Engineer: The target is the RNA polymerase subunit sigma-70 from Prevotella, or perhaps one domain of it; the binder is a 70-residue minibinder.
Target sequence: MAETEIHLIEGLRQQSPKAQQETLELFGRNVWAQVVRIVSCTEDAEEIYQDVFVKAFNNIDRYDGEKASLKTWLLRIAYNESVSFLRHSKTKTISLEDYGNDSDNISEEEMERIIGRPDNENIHMLRSAIQRLTPEEQALITMFYYDDLSMNDIAFVTGSTPSTIGSRLSRTRKKICKIIKNIRL
Starting binder sequence: MKKKYKKFLEILEKQHEEKQKRYEEIKKEIKKSKASKGKKKKKKAELIALYFQIANSFMAIEEIKEEIKK

Predicted complex (target, then binder):
């Protein structure tokens, strides 16, 4: 990965179409997953997805491999583009305040018990609960569980601290559990 | 076109089965363990992470199965 990434970055700095194509193939799914979690309209998500890579290729000289992997850097661009889009649109989502009041009553240690076995019905319920989260919460779940980013990486992407990210993840997991409990009623 | 999807589906299904097997292994480890509260907490965190990964894998497989039906 690191040696392949070095050759890829060199090609990107030379504006190589082959390097650009390879970057899309390697990281396109990660970028798409994050954008679509934050921006629900598919047509808007497709435009933002393309803008992410255009910006990445135009700004590759600013990439610093000492600060983040190429994947993490791309996801930072994706996060910023998606959040910027949301600031110009007035989309209502379920806020943390609606579910955070009772977080002390639902422990993280009980999460597996509440969700149940990973059968088809419980998986669909988990997906439904995730969709009811705020875009920022959905992005956190995607980065941590699907993109395998560390708390340090997510802090880099979001402009936050690892401690803050850990607290947000804990609260988000509890919110998911509360949503699932409410659906089952 | 369907031939390409079927090979990709086989790879994804194998990976999905491996994740489900790992989930059950961890669950058995938690059940049998008389380890400290901290060790069980770490295994439960791994179980939850794997749950999210299984859910993601399932959705990808279902999407490909729908493309094959077309």
């Amino acid at each position: 990965m690191a040696e392949t990434e070095i050759h890829l970055i060199e090609g990107l700095r030379q504006q190589s179409p082959k390097a650009q194509q390879e970057t899309l193939e390697l990281f396109g799914r990660n970028v798409w997953a994050q954008v679509v979690r934050i921006v629900s309209c598919t047509e808007d998500a497709e435009e933002i997805y393309q803008d992410v890579f255009v910006k990445a290729f135009n700004n590759i000289d600013r990439y610093d491999g000492e600060k983040a992997s190429l994947k993490t850097w791309l996801l930072r661009i994706a996060y910023n583009e998606s959040v910027s889009f949301l600031r110009h649109s007035k989309t209502k989502t379920i806020s943390l305040e609606d579910y955070g009041n009772d977080s002390d009553n639902i422990s993280e240690e009980e999460m597996e018990r509440i969700i149940g076995r990973p059968d088809n019905e419980n998986i669909h319920m988990l997906r439904s609960a995730i969709q009811r989260l705020t875009p920022e919460e959905q992005a956190l779940i995607t980065m941590f569980y699907y993109d395998d980013l560390s708390m340090n990486d997510i802090a880099f992407v979001t402009g936050s601290t690892p401690s803050t990210i850990g607290s947000r993840l804990s609260r988000t997991r509890k919110k998911i559990c509360k949503i699932i409990k409410n659906i089952r009623l | 076109m369907k031939k390409k999807y079927k090979k990709f589906l086989e790879i994804l299904e194998k990976q999905h089965e491996e994740k489900q097997k790992r989930y059950e292994e961890i669950k058995k480890e938690i059940k049998k363990s008389k380890a400290s509260k901290g060790k069980k907490k770490k295994k439960k965190a791994e179980l939850i992470a794997l749950y999210f990964q299984i859910a993601n894998s399932f959705m990808a497989i279902e999407e490909i199965k729908e493309e094959i039906k077309k």
How does the starting design sit on the target?

Analyst: Every structure and every binding effect we discuss, however plausible, is a prediction and not a measurement. In the model, two binder helices lie against a largely helical face of the target. Helix 2 does most of the work. Its Phe52 fills a greasy pocket lined by the target's Met111, Leu126, Ile130, Ile141, Tyr145, Tyr146 and Ile176. Nearby, the binder's Tyr51 covers the target loop Gly116-Arg117-Pro118, while its Ile48 and Leu47 lie near the target's Glu112. From helix 1, Tyr23 hydrogen-bonds to Glu112 and rests on Pro118, and Lys27 forms a salt bridge with Glu112.

Engineer: Start with K28A+Y51V, one replacement on each helix. Is this mutant a weaker or stronger partner for the target?

Analyst: Apparently neither; the predicted binding is about the same, so the starting design remains the best design so far. Binder Lys28 has no steady contact to lose. Val51 still touches the target's Ile115, Gly116 and Arg117, but gives up Pro118, Leu126 and the tyrosine's hydrogen bonds to the loop backbone. The loop seems to accept a smaller, greasy side chain here.

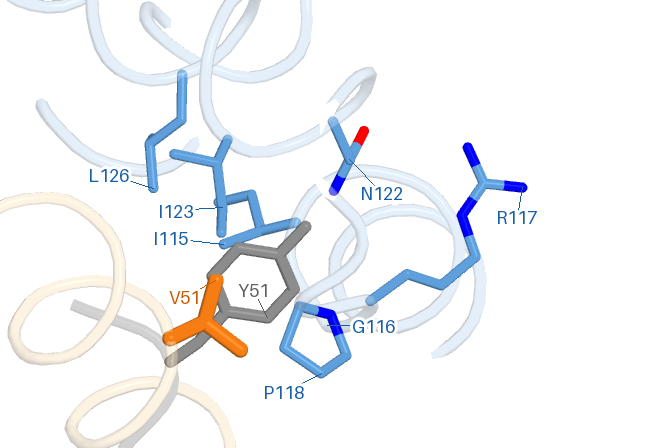
Y51V, with the old side chain in gray, the new one in orange, and the target's Ile115, Gly116, Arg117, Pro118, Asn122, Ile123 and Leu126 in blue. The close-ups each come from a single predicted structure, whose polar contacts are dashed; only those that persist from model to model count as bonds in the text.

Engineer: Next is L47F, near the start of helix 2. May I ask whether this mutant binds the target less or more avidly than the best design so far?

Analyst: Less avidly, by prediction, so the replacement is dropped. Leu47 lies against the target's Glu112, and Phe47 does the same. Binder Met59 even gains a contact with the target's His124. The contacts don't explain the loss.

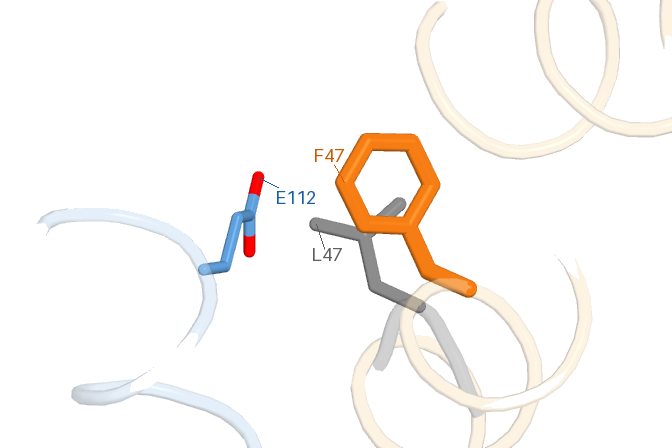
L47F beside the target's Glu112.

Engineer: Now Y23I, on helix 1. Is it a worse binder than the best design so far?

Analyst: Yes, it is predicted to bind far worse, and the starting design stands. Tyr23 offers both a hydrogen bond to the target's Glu112 and an aromatic face against Pro118. Isoleucine is greasy but can't make that side-chain hydrogen bond, which may be part of the problem. The model no longer places this mutant reliably, so its new contacts can't be read.

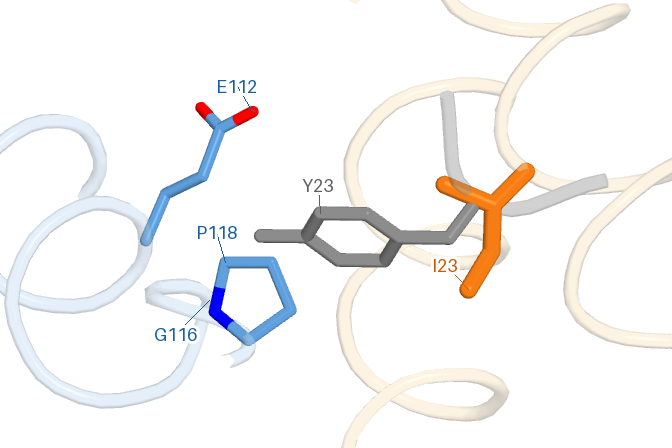
Y23I, with the target's Glu112, Gly116 and Pro118.

Engineer: True or false: E24W+F52T, with one replacement on each helix, would outperform the best design so far in binding the target?

Analyst: False; it is predicted to underperform badly, and it goes no further. Glu24 makes no steady contact in the starting design, whereas Phe52 sits in the greasy pocket. Threonine is smaller and more polar, so it probably fills that pocket poorly. Still, the two replacements come together, and without a dependable pose their effects can't be separated.

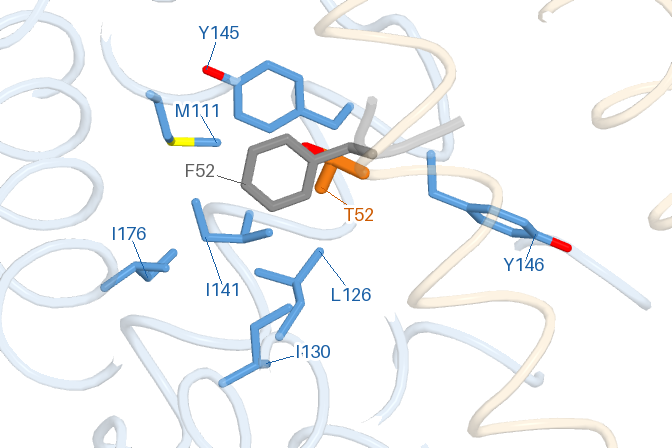
F52T, with the target's Met111, Leu126, Ile130, Ile141, Tyr145, Tyr146 and Ile176.

Engineer: Consider K41D+F52Y, both on helix 2. Is this mutant a weaker or stronger partner?

Analyst: Much weaker, the model predicts, so the starting design is kept. Lys41 only grazes the target's Glu109, but aspartate puts a negative charge near an acidic residue. Tyr52 keeps the aromatic ring and adds a polar hydroxyl where Phe52 had greasy surroundings. Either change could hurt; the pair doesn't say which does, and the predicted placement is unreliable.

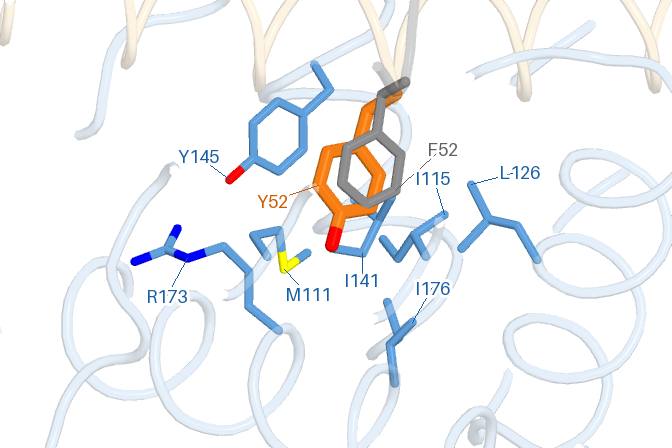
F52Y, with the target's Met111, Ile115, Leu126, Ile141, Tyr145, Arg173 and Ile176.

Engineer: Then Y23E+A55R, which puts a charged residue on each helix. Does it bind less or more avidly than the best design so far?

Analyst: Far less avidly, by prediction, and neither replacement is kept. Glu23 would bring a negative charge to where Tyr23 met the target's acidic Glu112. Ala55 is a small residue against the target's Ile123, and arginine is long and charged. Both swaps look unfavorable, but there is no trustworthy pose to show how each one fares.

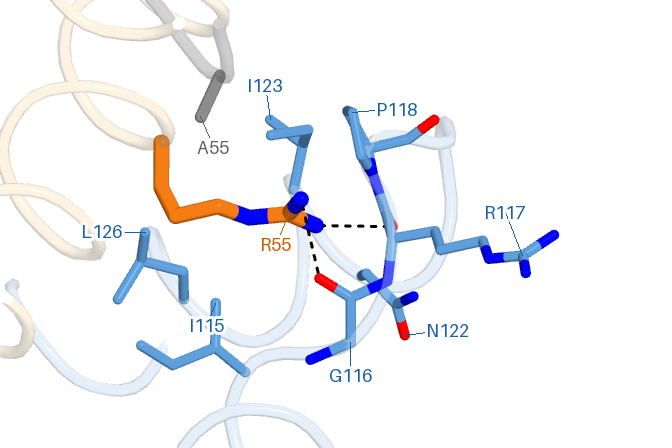
A55R, with the target's Ile115, Gly116, Arg117, Pro118, Asn122, Ile123 and Leu126.

Engineer: Take Y23S+E24K, neighbors on helix 1. Is this mutant a worse binder than the best design so far?

Analyst: Yes, it is predicted to bind worse, so the starting design still leads. Ser23 loses the tyrosine's contacts with the target's Glu112 and Pro118, and Lys24 finds no steady partner. Elsewhere, binder Lys27 loses its salt bridge with Glu112. Serine is probably too small to replace the tyrosine, though the pairing leaves some doubt.

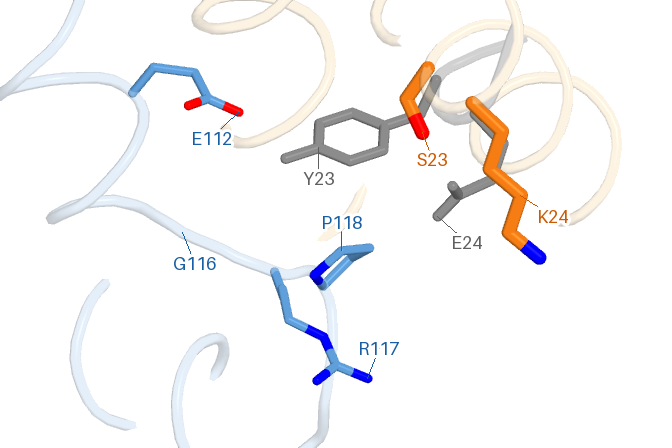
Y23S+E24K, with the target's Glu112, Gly116, Arg117 and Pro118.

Engineer: True or false: E24L, on its own on helix 1, would outperform the best design so far?

Analyst: False; the two are predicted to tie, and the starting design is retained. Neither Glu24 nor Leu24 makes a steady contact with the target, which fits the flat result. Binder Lys44 picks up a salt bridge with the target's Glu109, without a visible gain in predicted binding.

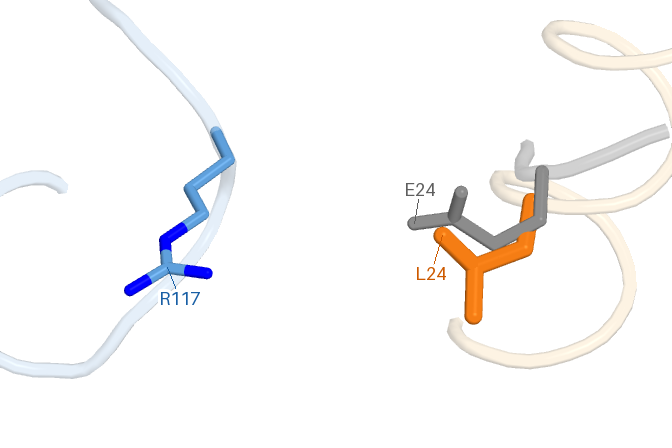
E24L, with the target's Arg117.

Engineer: What about I48A+A55Y, which shrinks one helix 2 residue and enlarges another? Weaker or stronger?

Analyst: Much weaker, it appears from the prediction, so both replacements are discarded. Ile48 covers the target's Met111 and Glu112, and alanine has less surface to offer them. At position 55, tyrosine puts a bulky ring where a small alanine met Ile123. Lost packing and crowding are both plausible, but the pose is too uncertain to choose between them.

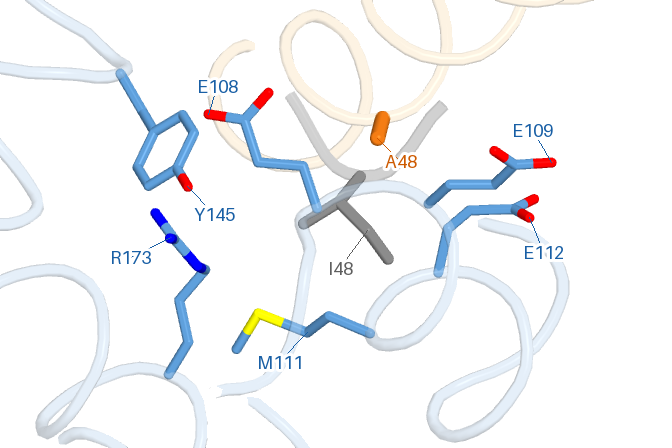
I48A, with the target's Glu108, Glu109, Met111, Glu112, Tyr145 and Arg173.

Engineer: I48L+F52L puts leucine at two helix 2 positions. Does it bind less or more avidly than the best design so far?

Analyst: Less avidly, by prediction, and the best design so far is unchanged. Leu48 keeps the target's Met111 but exchanges Glu112 for Glu108. Leu52 holds on to Leu126 and Tyr145 while losing the rest of Phe52's pocket contacts. New salt bridges, from binder Lys44 to Glu109 and binder Glu63 to Arg127, don't make up the difference. Leucine probably fills the pocket less fully than phenylalanine, although Ile48 changes too.

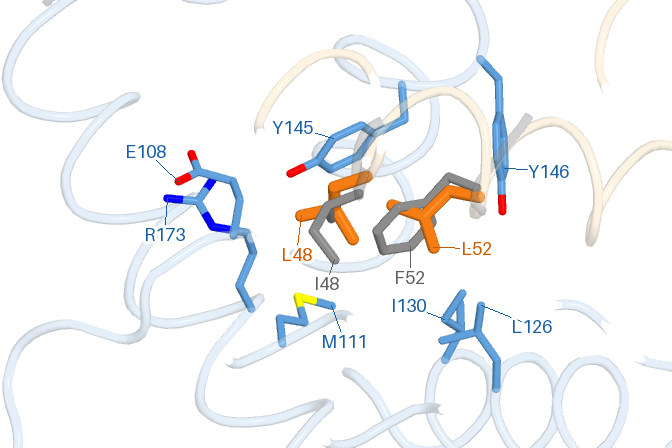
I48L+F52L, with the target's Glu108, Met111, Leu126, Ile130, Tyr145, Tyr146 and Arg173.

Engineer: Now Y23L+L47R, across the two helices. Is it a worse binder?

Analyst: Yes, far worse by prediction, so the starting design stays in place. Leu23, like the isoleucine tried earlier, lacks the hydroxyl and ring that Tyr23 brings to the target's Glu112 and Pro118. Arg47 offers a positive charge near Glu112, yet that doesn't rescue the mutant. With no reliable pose, the blame can't be divided.

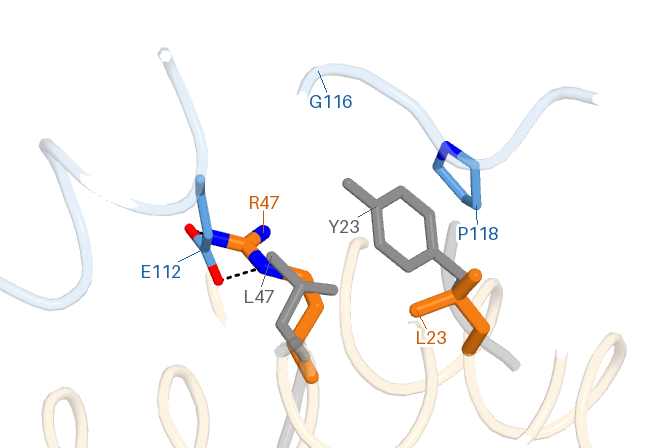
Y23L+L47R, with the target's Glu112, Gly116 and Pro118.

Engineer: True or false: L47K+F52V, both on helix 2, would outperform the best design so far?

Analyst: False; it is predicted to underperform by a wide margin, and it isn't carried forward. Val52 is greasy but smaller than Phe52, so it probably leaves the pocket underfilled. Lys47, too, puts a positive charge near the target's Glu112 without rescuing the mutant. Again, the placement is unreliable and the two effects are tangled.

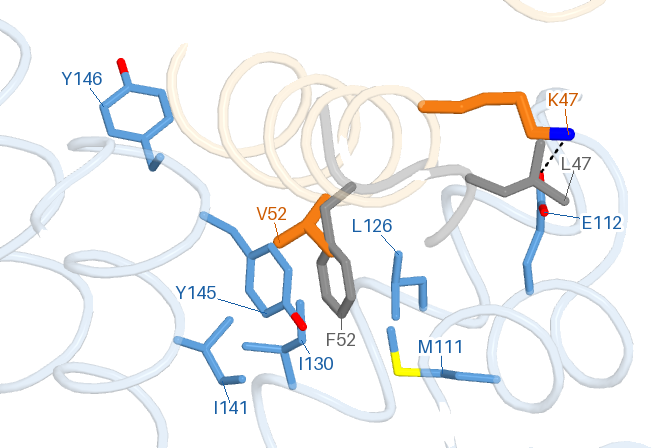
L47K+F52V, with the target's Met111, Glu112, Leu126, Ile130, Ile141, Tyr145 and Tyr146.

Engineer: K27Q+Y51W changes one residue on each helix. Weaker or stronger?

Analyst: Apparently neither; predicted binding is about the same, and the starting design remains the reference. Gln27 has no charge, so the salt bridge with the target's Glu112 is gone and only a slight touch remains. Trp51 keeps the loop contacts and also reaches Asn122 and Ile123. The broader aromatic surface may offset the lost charge pairing, but the pair can't prove it.

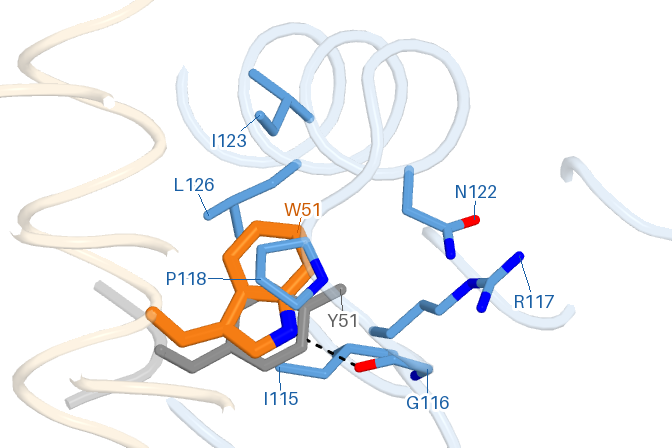
Y51W, with the target's Ile115, Gly116, Arg117, Pro118, Asn122, Ile123 and Leu126.

Engineer: Next is K44R alone, on helix 2. Does it bind less or more avidly than the best design so far?

Analyst: More avidly, by prediction, so K44R becomes the best design so far. Lys44 merely grazes the target's Glu109. Arg44 lies against Glu108 and Glu109 and forms a salt bridge with Glu112. Arginine keeps the positive charge on a larger side chain, which probably suits this acidic patch. The gain comes even though binder Tyr23 loses its hydrogen bond to Glu112.

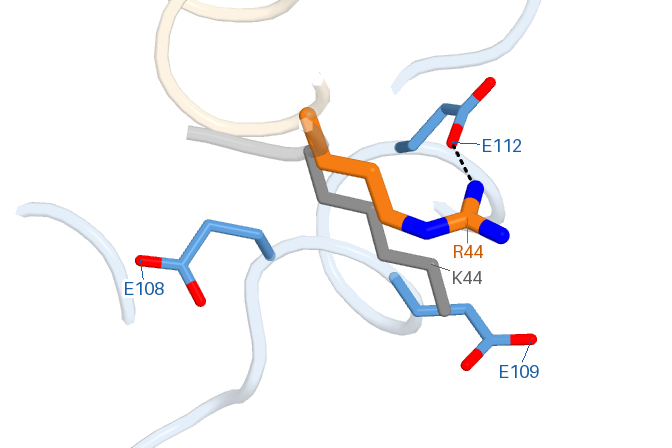
K44R, with the target's Glu108, Glu109 and Glu112.

Engineer: On top of K44R, try Y51V+N56H, both on helix 2. Is this mutant a worse binder than the K44R design?

Analyst: No, it is predicted to bind better, and both replacements are kept. Val51 retains the target's Ile115 and Pro118 but loses the tyrosine's backbone hydrogen bonds. Asn56 touches only Tyr146; His56 also meets Ile141, Thr142 and Tyr145, where its aromatic ring may help. The whole pose shifts as well: binder Tyr5 now hydrogen-bonds to the target's Glu46, and binder Phe8 reaches Gly28 and Arg29. The credit therefore can't be assigned to one replacement.

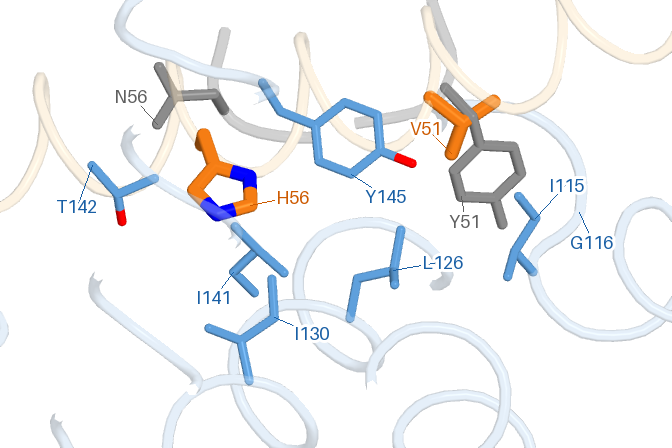
Y51V+N56H, with the target's Ile115, Gly116, Leu126, Ile130, Ile141, Thr142 and Tyr145.

Engineer: True or false: adding E67S, near the end of helix 2, would outperform this new best design so far?

Analyst: False; the two are predicted to tie, so Glu67 stays. Glu67 lies against the target's Trp32 but sits close to Glu46, which has the same charge. Ser67 removes that clash of charges and nearly all of the Trp32 contact, so the two effects may cancel.

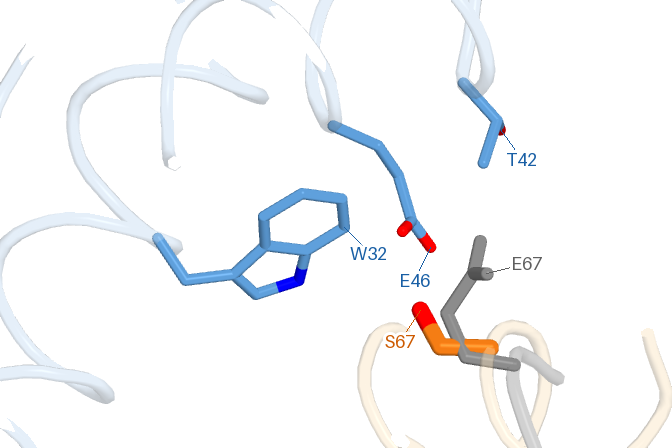
E67S, with the target's Trp32, Thr42 and Glu46.

Engineer: Which design is the best overall, and how does it compare with the start?

Analyst: It is the starting design with K44R+Y51V+N56H, and it is predicted to bind far more strongly than the start.
Final binder sequence: MKKKYKKFLEILEKQHEEKQKRYEEIKKEIKKSKASKGKKKKKRAELIALVFQIAHSFMAIEEIKEEIKK

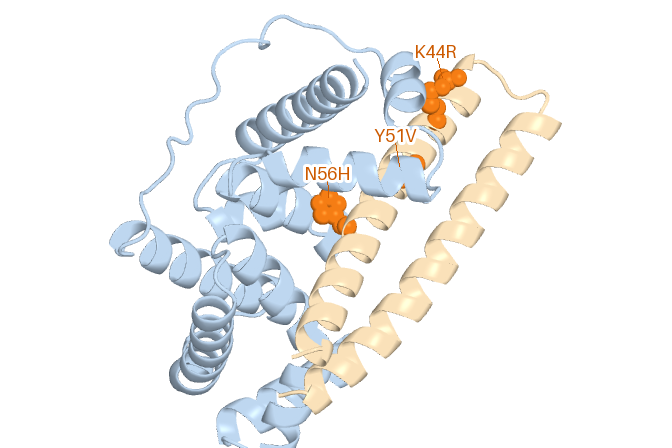
The whole final complex, with the target in pale blue, the binder in pale orange, and the side chains that differ from the start as orange spheres.

Engineer: So what does this target want from a binder?

Analyst: The predictions favor a large, greasy aromatic at binder position 52, in the pocket around the target's Leu126 and Tyr145. Threonine, tyrosine, leucine and valine all accompany losses there, though always alongside another replacement. They also favor tyrosine at 23, near Pro118: isoleucine fails alone, and serine, leucine and glutamate fail in pairs.

At 44, facing the target's acidic Glu108, Glu109 and Glu112, arginine is favored over lysine, and that replacement is tested alone. Positive charge isn't welcome everywhere nearby, however: leucine remains the safest choice at 47, where phenylalanine alone is worse and lysine and arginine appear only in losing pairs. Keeping isoleucine at 48 and a small alanine at 55 also looks prudent, with the same doubt about paired changes.

Position 51 is more forgiving, accepting tyrosine, valine or tryptophan over the loop. Histidine at 56 is promising beside Tyr145 and Tyr146, but its own contribution is unproven. Positions 24 and 67 tolerate the single changes E24L and E67S, so they look like poor places to seek large gains. Above all, the predictions advise against underfilling the pocket at 52 or giving up the tyrosine at 23.